Designing a minibinder against an Anaerolineae cofactor biosynthesis protein

A tryptophan in a glycine-rich loop was the landmark of this site on a dinitrogenase iron-molybdenum cofactor biosynthesis domain-containing protein from Anaerolineae. All structures here were modeled, and every statement about binding is a prediction drawn from them, not a measurement.

Target: MRIAVTAKGAGLGAWLDADFARSLQVVIVGDDDRFEAWPNPFRTVEGNAAGLDLARRLLESGVNALITGDIAPEAQAMLEQAGVRVQHAERGSVLELVEAFRAAASIH

Starting 88-residue minibinder: SKHFFSLKDLAAVRREMKDYFANGEGSAAGENELVSRVREKLGSKFDDAVERALREAVREAAAYPDPDQTAADQALDLFQEKMKKVNQ

Predicted structure:
């Protein structure tokens, strides 16, 4: 399970970046509790294409879930059609959000 | 020696950092309590390098607050950065 979070920084203590398309960083946490982070290369892309480009990059990165705030319907649909679960959050650190996601998933 | 911390380990460290900033910030006794509690949580993973990183992280978070993070989350990120350097 690879869980992506849009974040304001590259660490597990980084705060959620609630603007998916313009987010600063993506942090990806694996089942082995290792993580990687990379800056959003599309945050300066004009118009609605930025969110679609980021969603496409997430698919290429092999993520199974995304935790983010505001995401355009077309970008969310692209991810969901590919089998990526999209969970909305308003606030929290990467660590808190991933722990909450895992706790909810283990109940089901 | 190299250190690997699970999310459970890091959540425990973050919780103790949160308590430090709530109750002990800026005091030697508060830092010592933080170190003592993290030593208990990390067990055999705890060594002098971990202690140094903990103390430096909370001191730096206190001295240079990030308005976009809580002090505990900032200190956790600083702790991880310092431990990455130790592992290099």
């Amino acid at each position: 399970m690879r869980i992506a979070v849009t974040a304001k920084g590259a660490g597990l203590g980084a705060w959620l970046d609630a603007d998916f398309a313009r987010s600063l960083q993506v942090v990806i946490v694996g089942d082995d509790d290792r993580f990687e982070a990379w800056p959003n290369p599309f945050r300066t892309v004009e118009g609605n294409a930025a969110g679609l480009d980021l969603a496409r990059r997430l698919l290429e990165s092999g993520v199974n879930a995304l935790i983010t705030g505001d995401i355009a319907p077309e970008a969310q649909a692209m991810l969901e059609q590919a089998g990526v679960r999209v969970q909305h959050a308003e606030r929290g650190s990467v660590l808190e959000l991933v722990e909450a996601f895992r706790a909810a998933a283990s109940i089901h | 020696s190299k250190h690997f911390f699970s999310l459970k380990d890091l959540a425990a460290v973050r919780r103790e950092m949160k308590d430090y900033f709530a109750n002990g910030e800026g005091s030697a006794a508060g830092e010592n309590e933080l170190v003592s509690r993290v030593r208990e949580k990390l067990g055999s993973k705890f060594d002098d390098a971990v202690e140094r990183a903990l103390r430096e992280a909370v001191r730096e978070a206190a001295a240079y607050p990030d308005p976009d993070q809580t002090a505990a989350d900032q200190a956790l990120d600083l702790f991880q950065e310092k431990m990455k350097k130790v592992n290099q």

The target's tryptophan, W15, followed loop residues G11 to A14, which faced the binder's Q69, D73 and D77. Binder F4 lay against target D33 and R34, L7 against V29, D33, L95 and V98, and R14 against L95 and E96. Each round changed the working design, the best so far.

Round 1. If given S36A, D66N and Q74N, the binder was predicted to be a tighter partner. None of these positions, in helix 2, a loop and helix 4, touched the target steadily before or after, so contacts did not explain the gain. All three changes were kept.

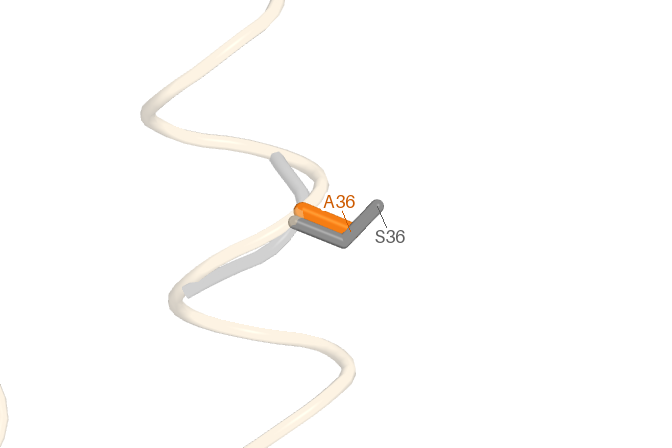
S36A, with the old side chain gray and the new one orange; target residues, blue in these close-ups, are too distant to appear. These views use one predicted model apiece and draw its polar contacts as dashes; some don't hold up in repeat predictions, and the text doesn't count them.

Round 2. F4M, P67F and Q80S likely disfavored complex formation, and strongly. Loop residues F4 and P67 had respectively rested on target D33 and R34 and grazed W15, while Q80 in helix 4 had met L12. The variant could not be placed reliably, leaving the cause open.

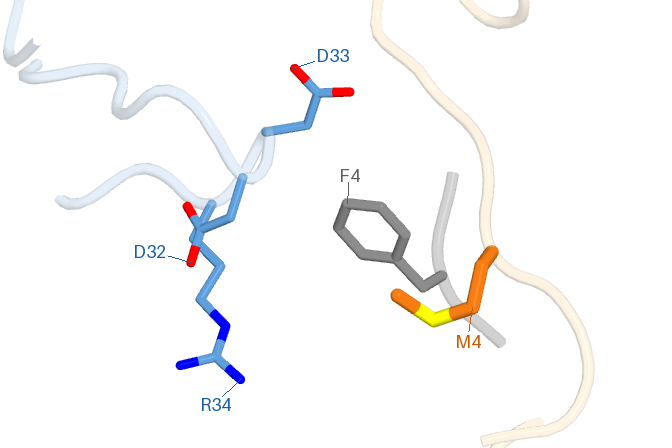
F4M beside target D32, D33 and R34.

Round 3. The interaction made by the F4Q, Q69Y and D77F variant was predicted to lose much strength against the working design. No trustworthy pose emerged. D77 in helix 4 had hydrogen-bonded to the backbone of target L12 and G13, which a phenylalanine side chain cannot do, so this was one plausible cause.

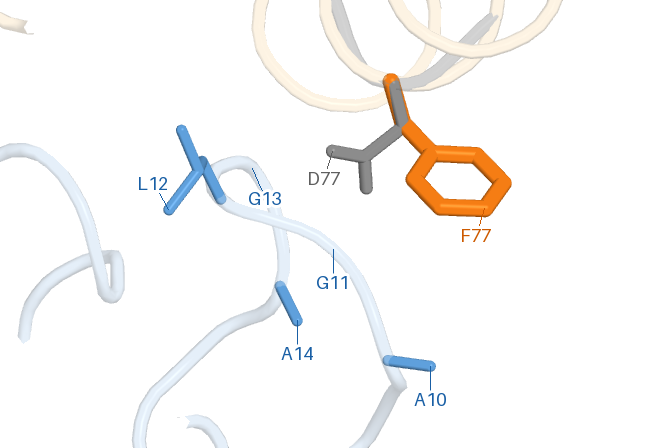
D77F, laid onto the earlier design's pose, beside target A10 to A14.

Round 4. Following F4Y, D68E and Q69R, modeled binding was greatly reduced. In the binder's loop, D68 had brushed target W15 and Q69 had hydrogen-bonded to the G13 backbone. A longer, charged arginine may have suited that bond poorly, but the new pose was too uncertain to tell.

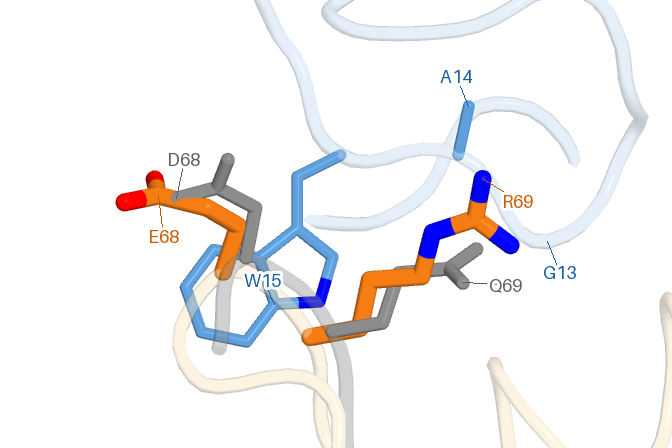
Q69R and D68E near target G13, A14 and W15.

Round 5. The changes were F5H, Q69V and D73T, and the predicted outcome was a steep decline. Binder F5 had made no lasting contact, whereas Q69 and helix 4's D73 had both engaged target G13. Valine could not supply the glutamine's hydrogen bond, though no dependable pose confirmed this as the cause.

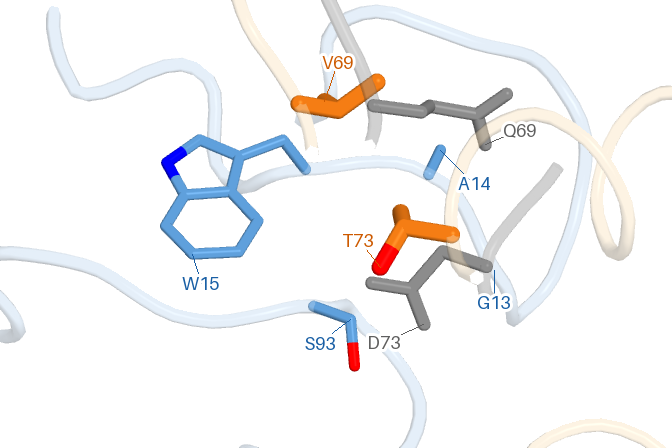
D73T and Q69V near target G13, W15 and S93.

Round 6. If built with F4H, L7N and K8R, the binder was expected to be a far looser partner. Its placement became uncertain. In helix 1, K8 had only skimmed target E99, but L7 had covered V29, L95 and V98, a hydrophobic patch presumably ill suited to polar asparagine.

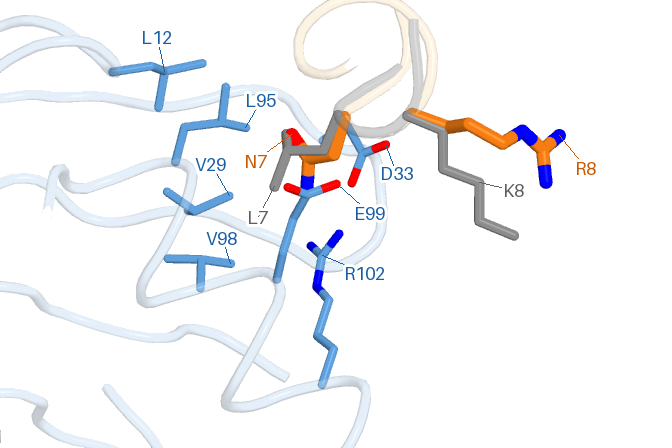
L7N and K8R, laid onto the earlier design's pose, near target V29, L95, V98 and E99.

Round 7. F4W, S6T and D68A likely weakened the complex severely. Binder S6 and D68 had been marginal, just reaching target D33 and W15. Suspicion therefore fell on the bulkier ring at position 4, although no convincing pose showed a clash.

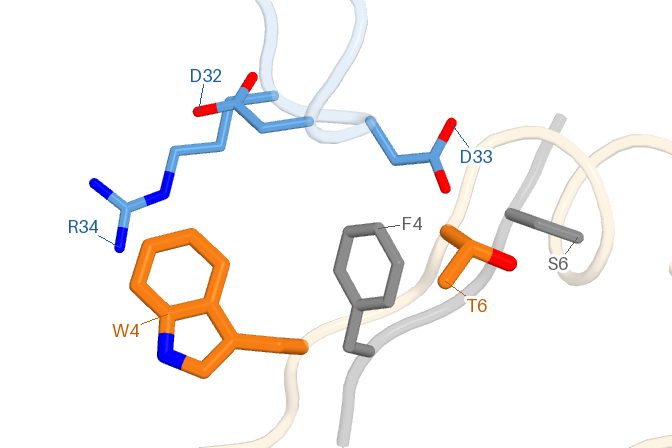
F4W and S6T beside target D32, D33 and R34.

Round 8. The interaction of the F4D, F5K and D73Q variant was computed to be much weaker than the working design's. The model found no reliable arrangement. An aspartate replacing F4 may have been repelled by target D33, but D73, which had rested on G13, changed too.

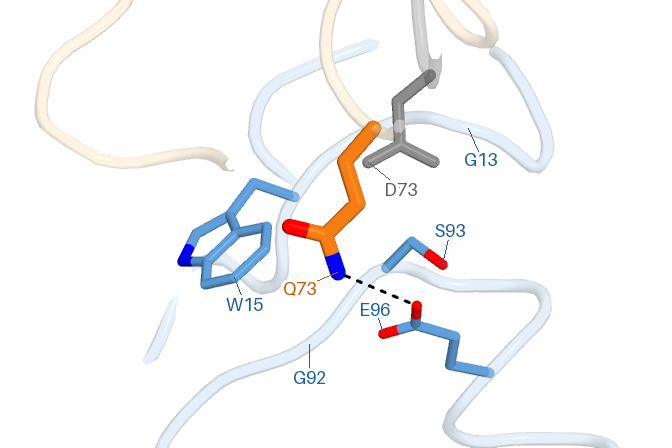
D73Q near target G13, W15, S93 and E96.

Round 9. Following D9E and Q80L, predicted binding was enhanced. Position 9 in helix 1 still made no steady contact. Leucine 80 lay against target L12 as glutamine had, plausibly a better hydrophobic match, and binder D73 gained a hydrogen bond to W15. Both changes were carried forward.

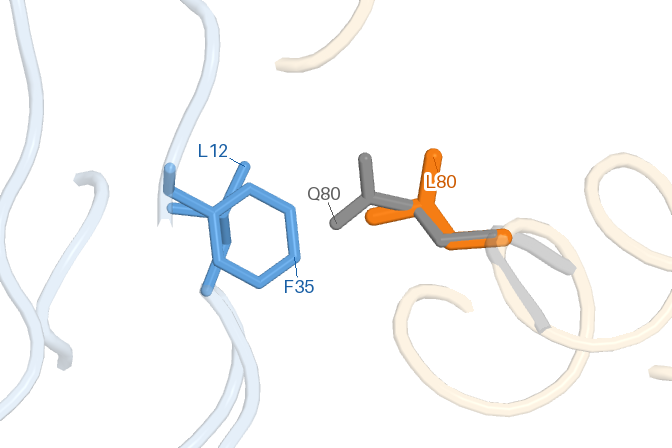
Q80L beside target L12 and F35.

Round 10. Helix 1 received R14Q and M17L, and the modeled outcome was an improvement. R14 had touched target L95 and formed a salt bridge with E96. Q14 contacted both and hydrogen-bonded to S93, while binder K18 took over the salt bridge. The interface thus seemed to gain a polar bond without losing its charge pair. Position 17 had no steady contact either way, and both changes were retained.

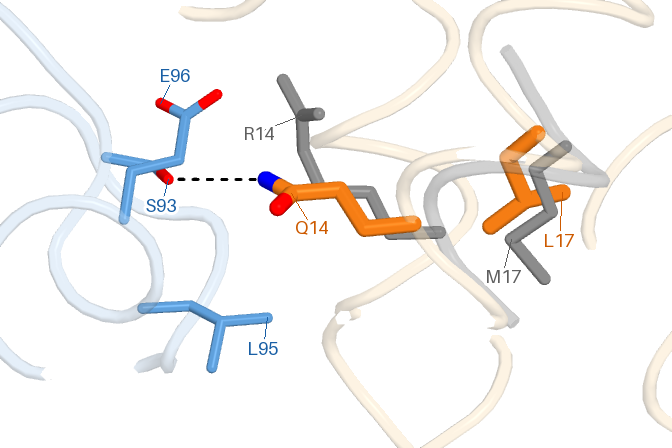
R14Q and M17L near target S93, L95 and E96.

Round 11. If changed by K8A, D68I and T70S, the binder was predicted to be a looser partner. Binder position 8 still grazed E99, and I68 now met the target's own K8. Loop residue T70 had packed against W15, which serine hardly reached, suggesting that threonine's methyl group was useful.

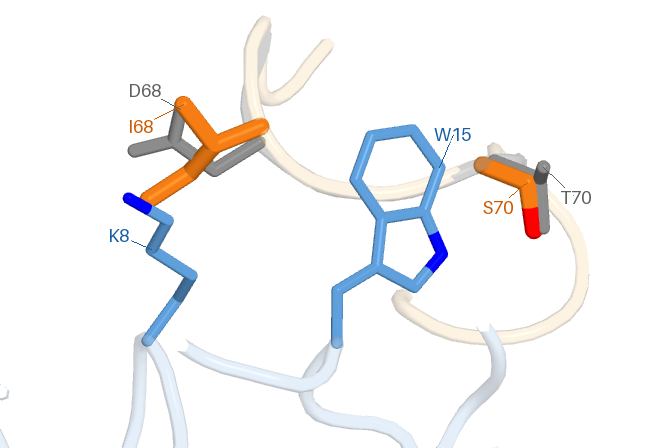
D68I and T70S near target K8 and W15.

Round 12. F4Y and D73I likely disfavored binding by a wide margin. No credible pose remained. Tyrosine added a hydroxyl to the ring that had lain on target D33 and R34, and isoleucine could not reproduce D73's hydrogen bond to W15. Either might have been responsible.

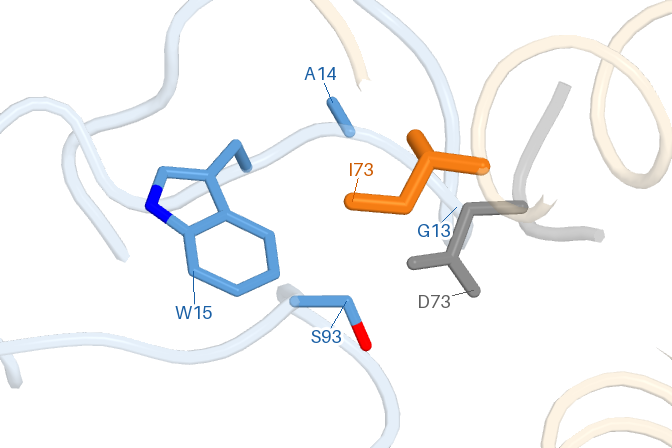
D73I near target G13, A14, W15 and S93.

Round 13. The interaction made by the A11V and D73F variant lost much of its predicted strength. In helix 1, V11 added target L95 to alanine's contact with E99, and F73 spread across G13, W15, S93 and E96. Yet the hydrogen bonds from binder positions 73, 14 and 69 to W15, S93 and G13 all vanished. Extra bulk apparently displaced polar contacts.

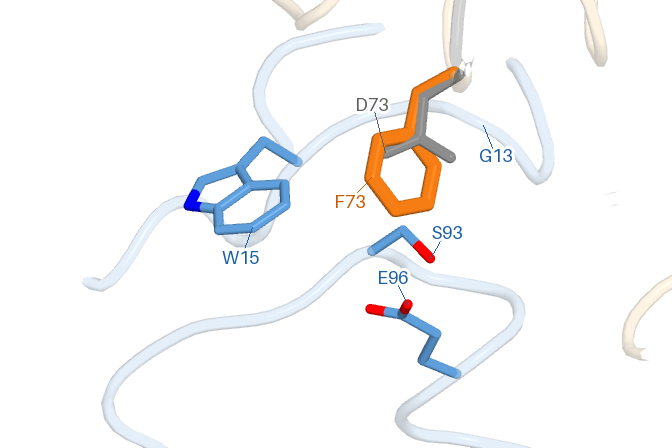
D73F against target G13, W15, S93 and E96.

Round 14. Following F4R and L7I, computed binding was reduced. R4 gave up phenylalanine's packing and brought positive charge near target R34. I7 kept the backbone hydrogen bond to D33 but no longer reached V98. New contacts from binder L10 to L95 and R15 to E99, the latter a salt bridge, evidently did not compensate.

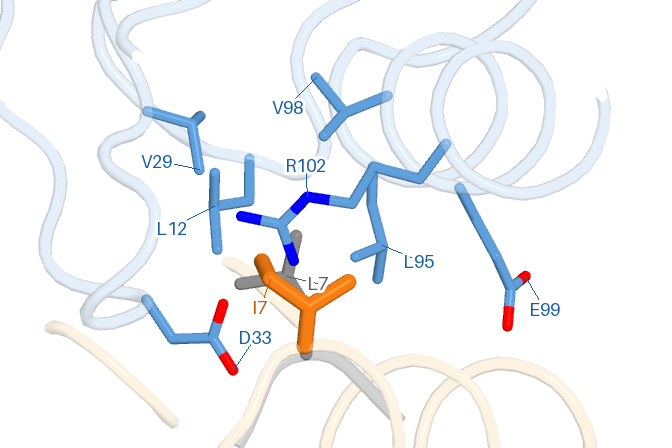
L7I among target V29, D33, L95 and V98.

Round 15. The binder took Q14I and D73Q, and the predicted result was a large decline. I14 lost target S93 and E96 and scarcely met L95. Q73 kept the hydrogen bond to W15 and added one to the G13 backbone, so the visible losses lay at position 14, though the longer glutamine may also have cost something.

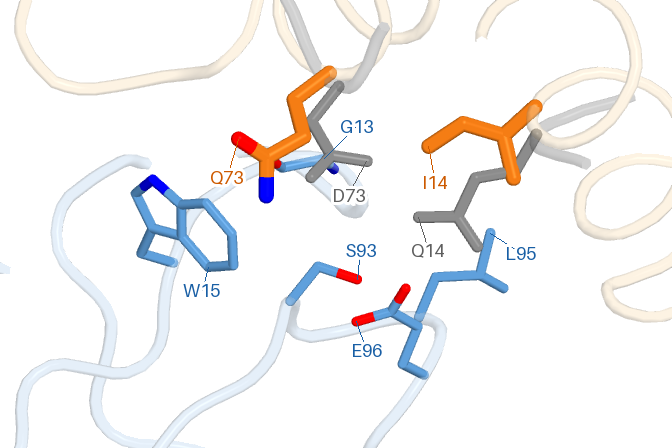
D73Q and Q14I near target G13, W15, S93, L95 and E96.

Round 16. If it carried F4R and K18H, the binder was expected to hold the target far more loosely. R4 traded packing on target D33 and R34 for a hydrogen bond to the D32 backbone. Histidine, shorter than lysine and mostly uncharged, lost the salt bridge and only brushed E96. Both losses plausibly contributed.

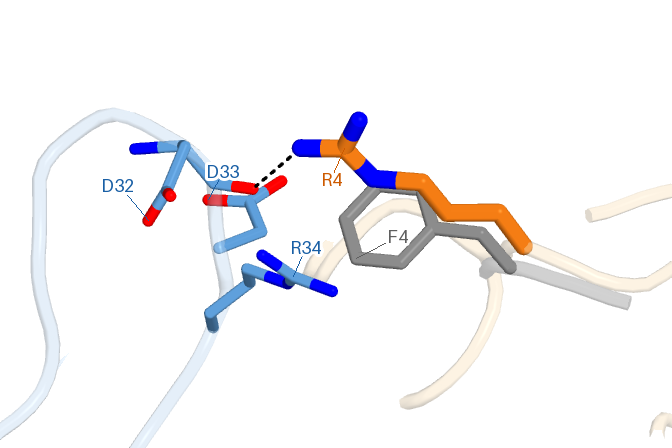
F4R beside target D32, D33 and R34.

Round 17. L7H and D73I likely hindered complex formation greatly. The pose could not be trusted, but the chemistry looked mismatched twice: a polar ring replaced the leucine on the target's hydrophobic patch, and a hydrocarbon replaced the hydrogen-bond partner of W15.

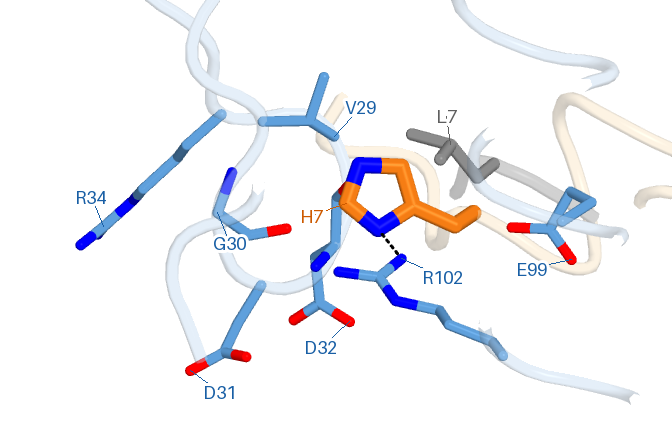
L7H near target V29, D32, R34, E99 and R102.

Round 18. The interaction of the L7M and D73E variant was modeled as far weaker than the working design's. M7 retained target D33, L95 and V98 but lost V29. E73 kept its hydrogen bond to W15 and stayed near the like-charged E96, while binder Q14 lost S93 and E96. Even conservative replacements seemed to disturb the fit.

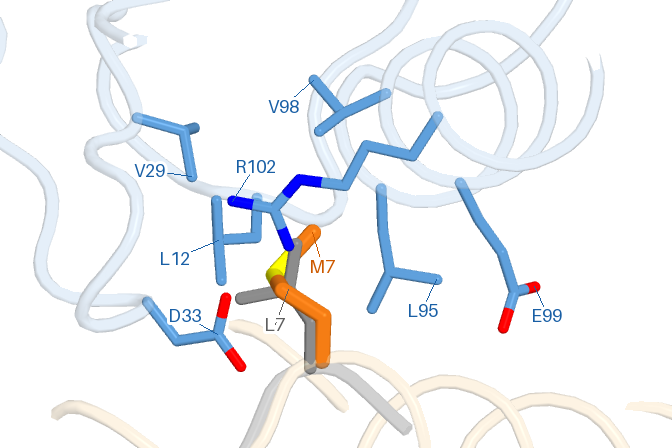
L7M among target V29, D33, L95 and V98.

The best design came from round 10 and combined S36A, D66N, Q74N, D9E, Q80L, R14Q and M17L. It had a confidently modeled interface and was predicted to bind far better than the start.

Final minibinder: SKHFFSLKELAAVQRELKDYFANGEGSAAGENELVARVREKLGSKFDDAVERALREAVREAAAYPNPDQTAADNALDLFLEKMKKVNQ

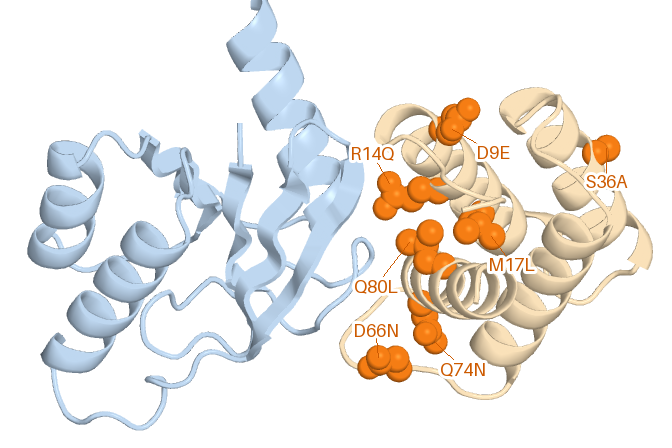
The final complex, with the target pale blue, the binder pale orange and side chains that differ from the start as orange spheres.

Since changes always came in groups, preferences at single positions were inferences. The predictions favored phenylalanine at binder position 4 against target D33 and R34, and leucine at 7 spanning V29, L95 and V98. Along helix 1, they favored a small A11 by target E99, a polar Q14 bonding to S93 and a positive K18 pairing with E96.

At the target's glycine-rich loop, they favored binder Q69 and D77 for backbone hydrogen bonds, T70 and a short, polar D73 for W15, and a hydrophobic L80 for L12. They argued against polar residues at 7, hydrophobic or longer ones at 73, and trading hydrogen bonds for bulk. Every variant that replaced binder F4, L7, Q69, D73 or D77 was predicted to bind less well.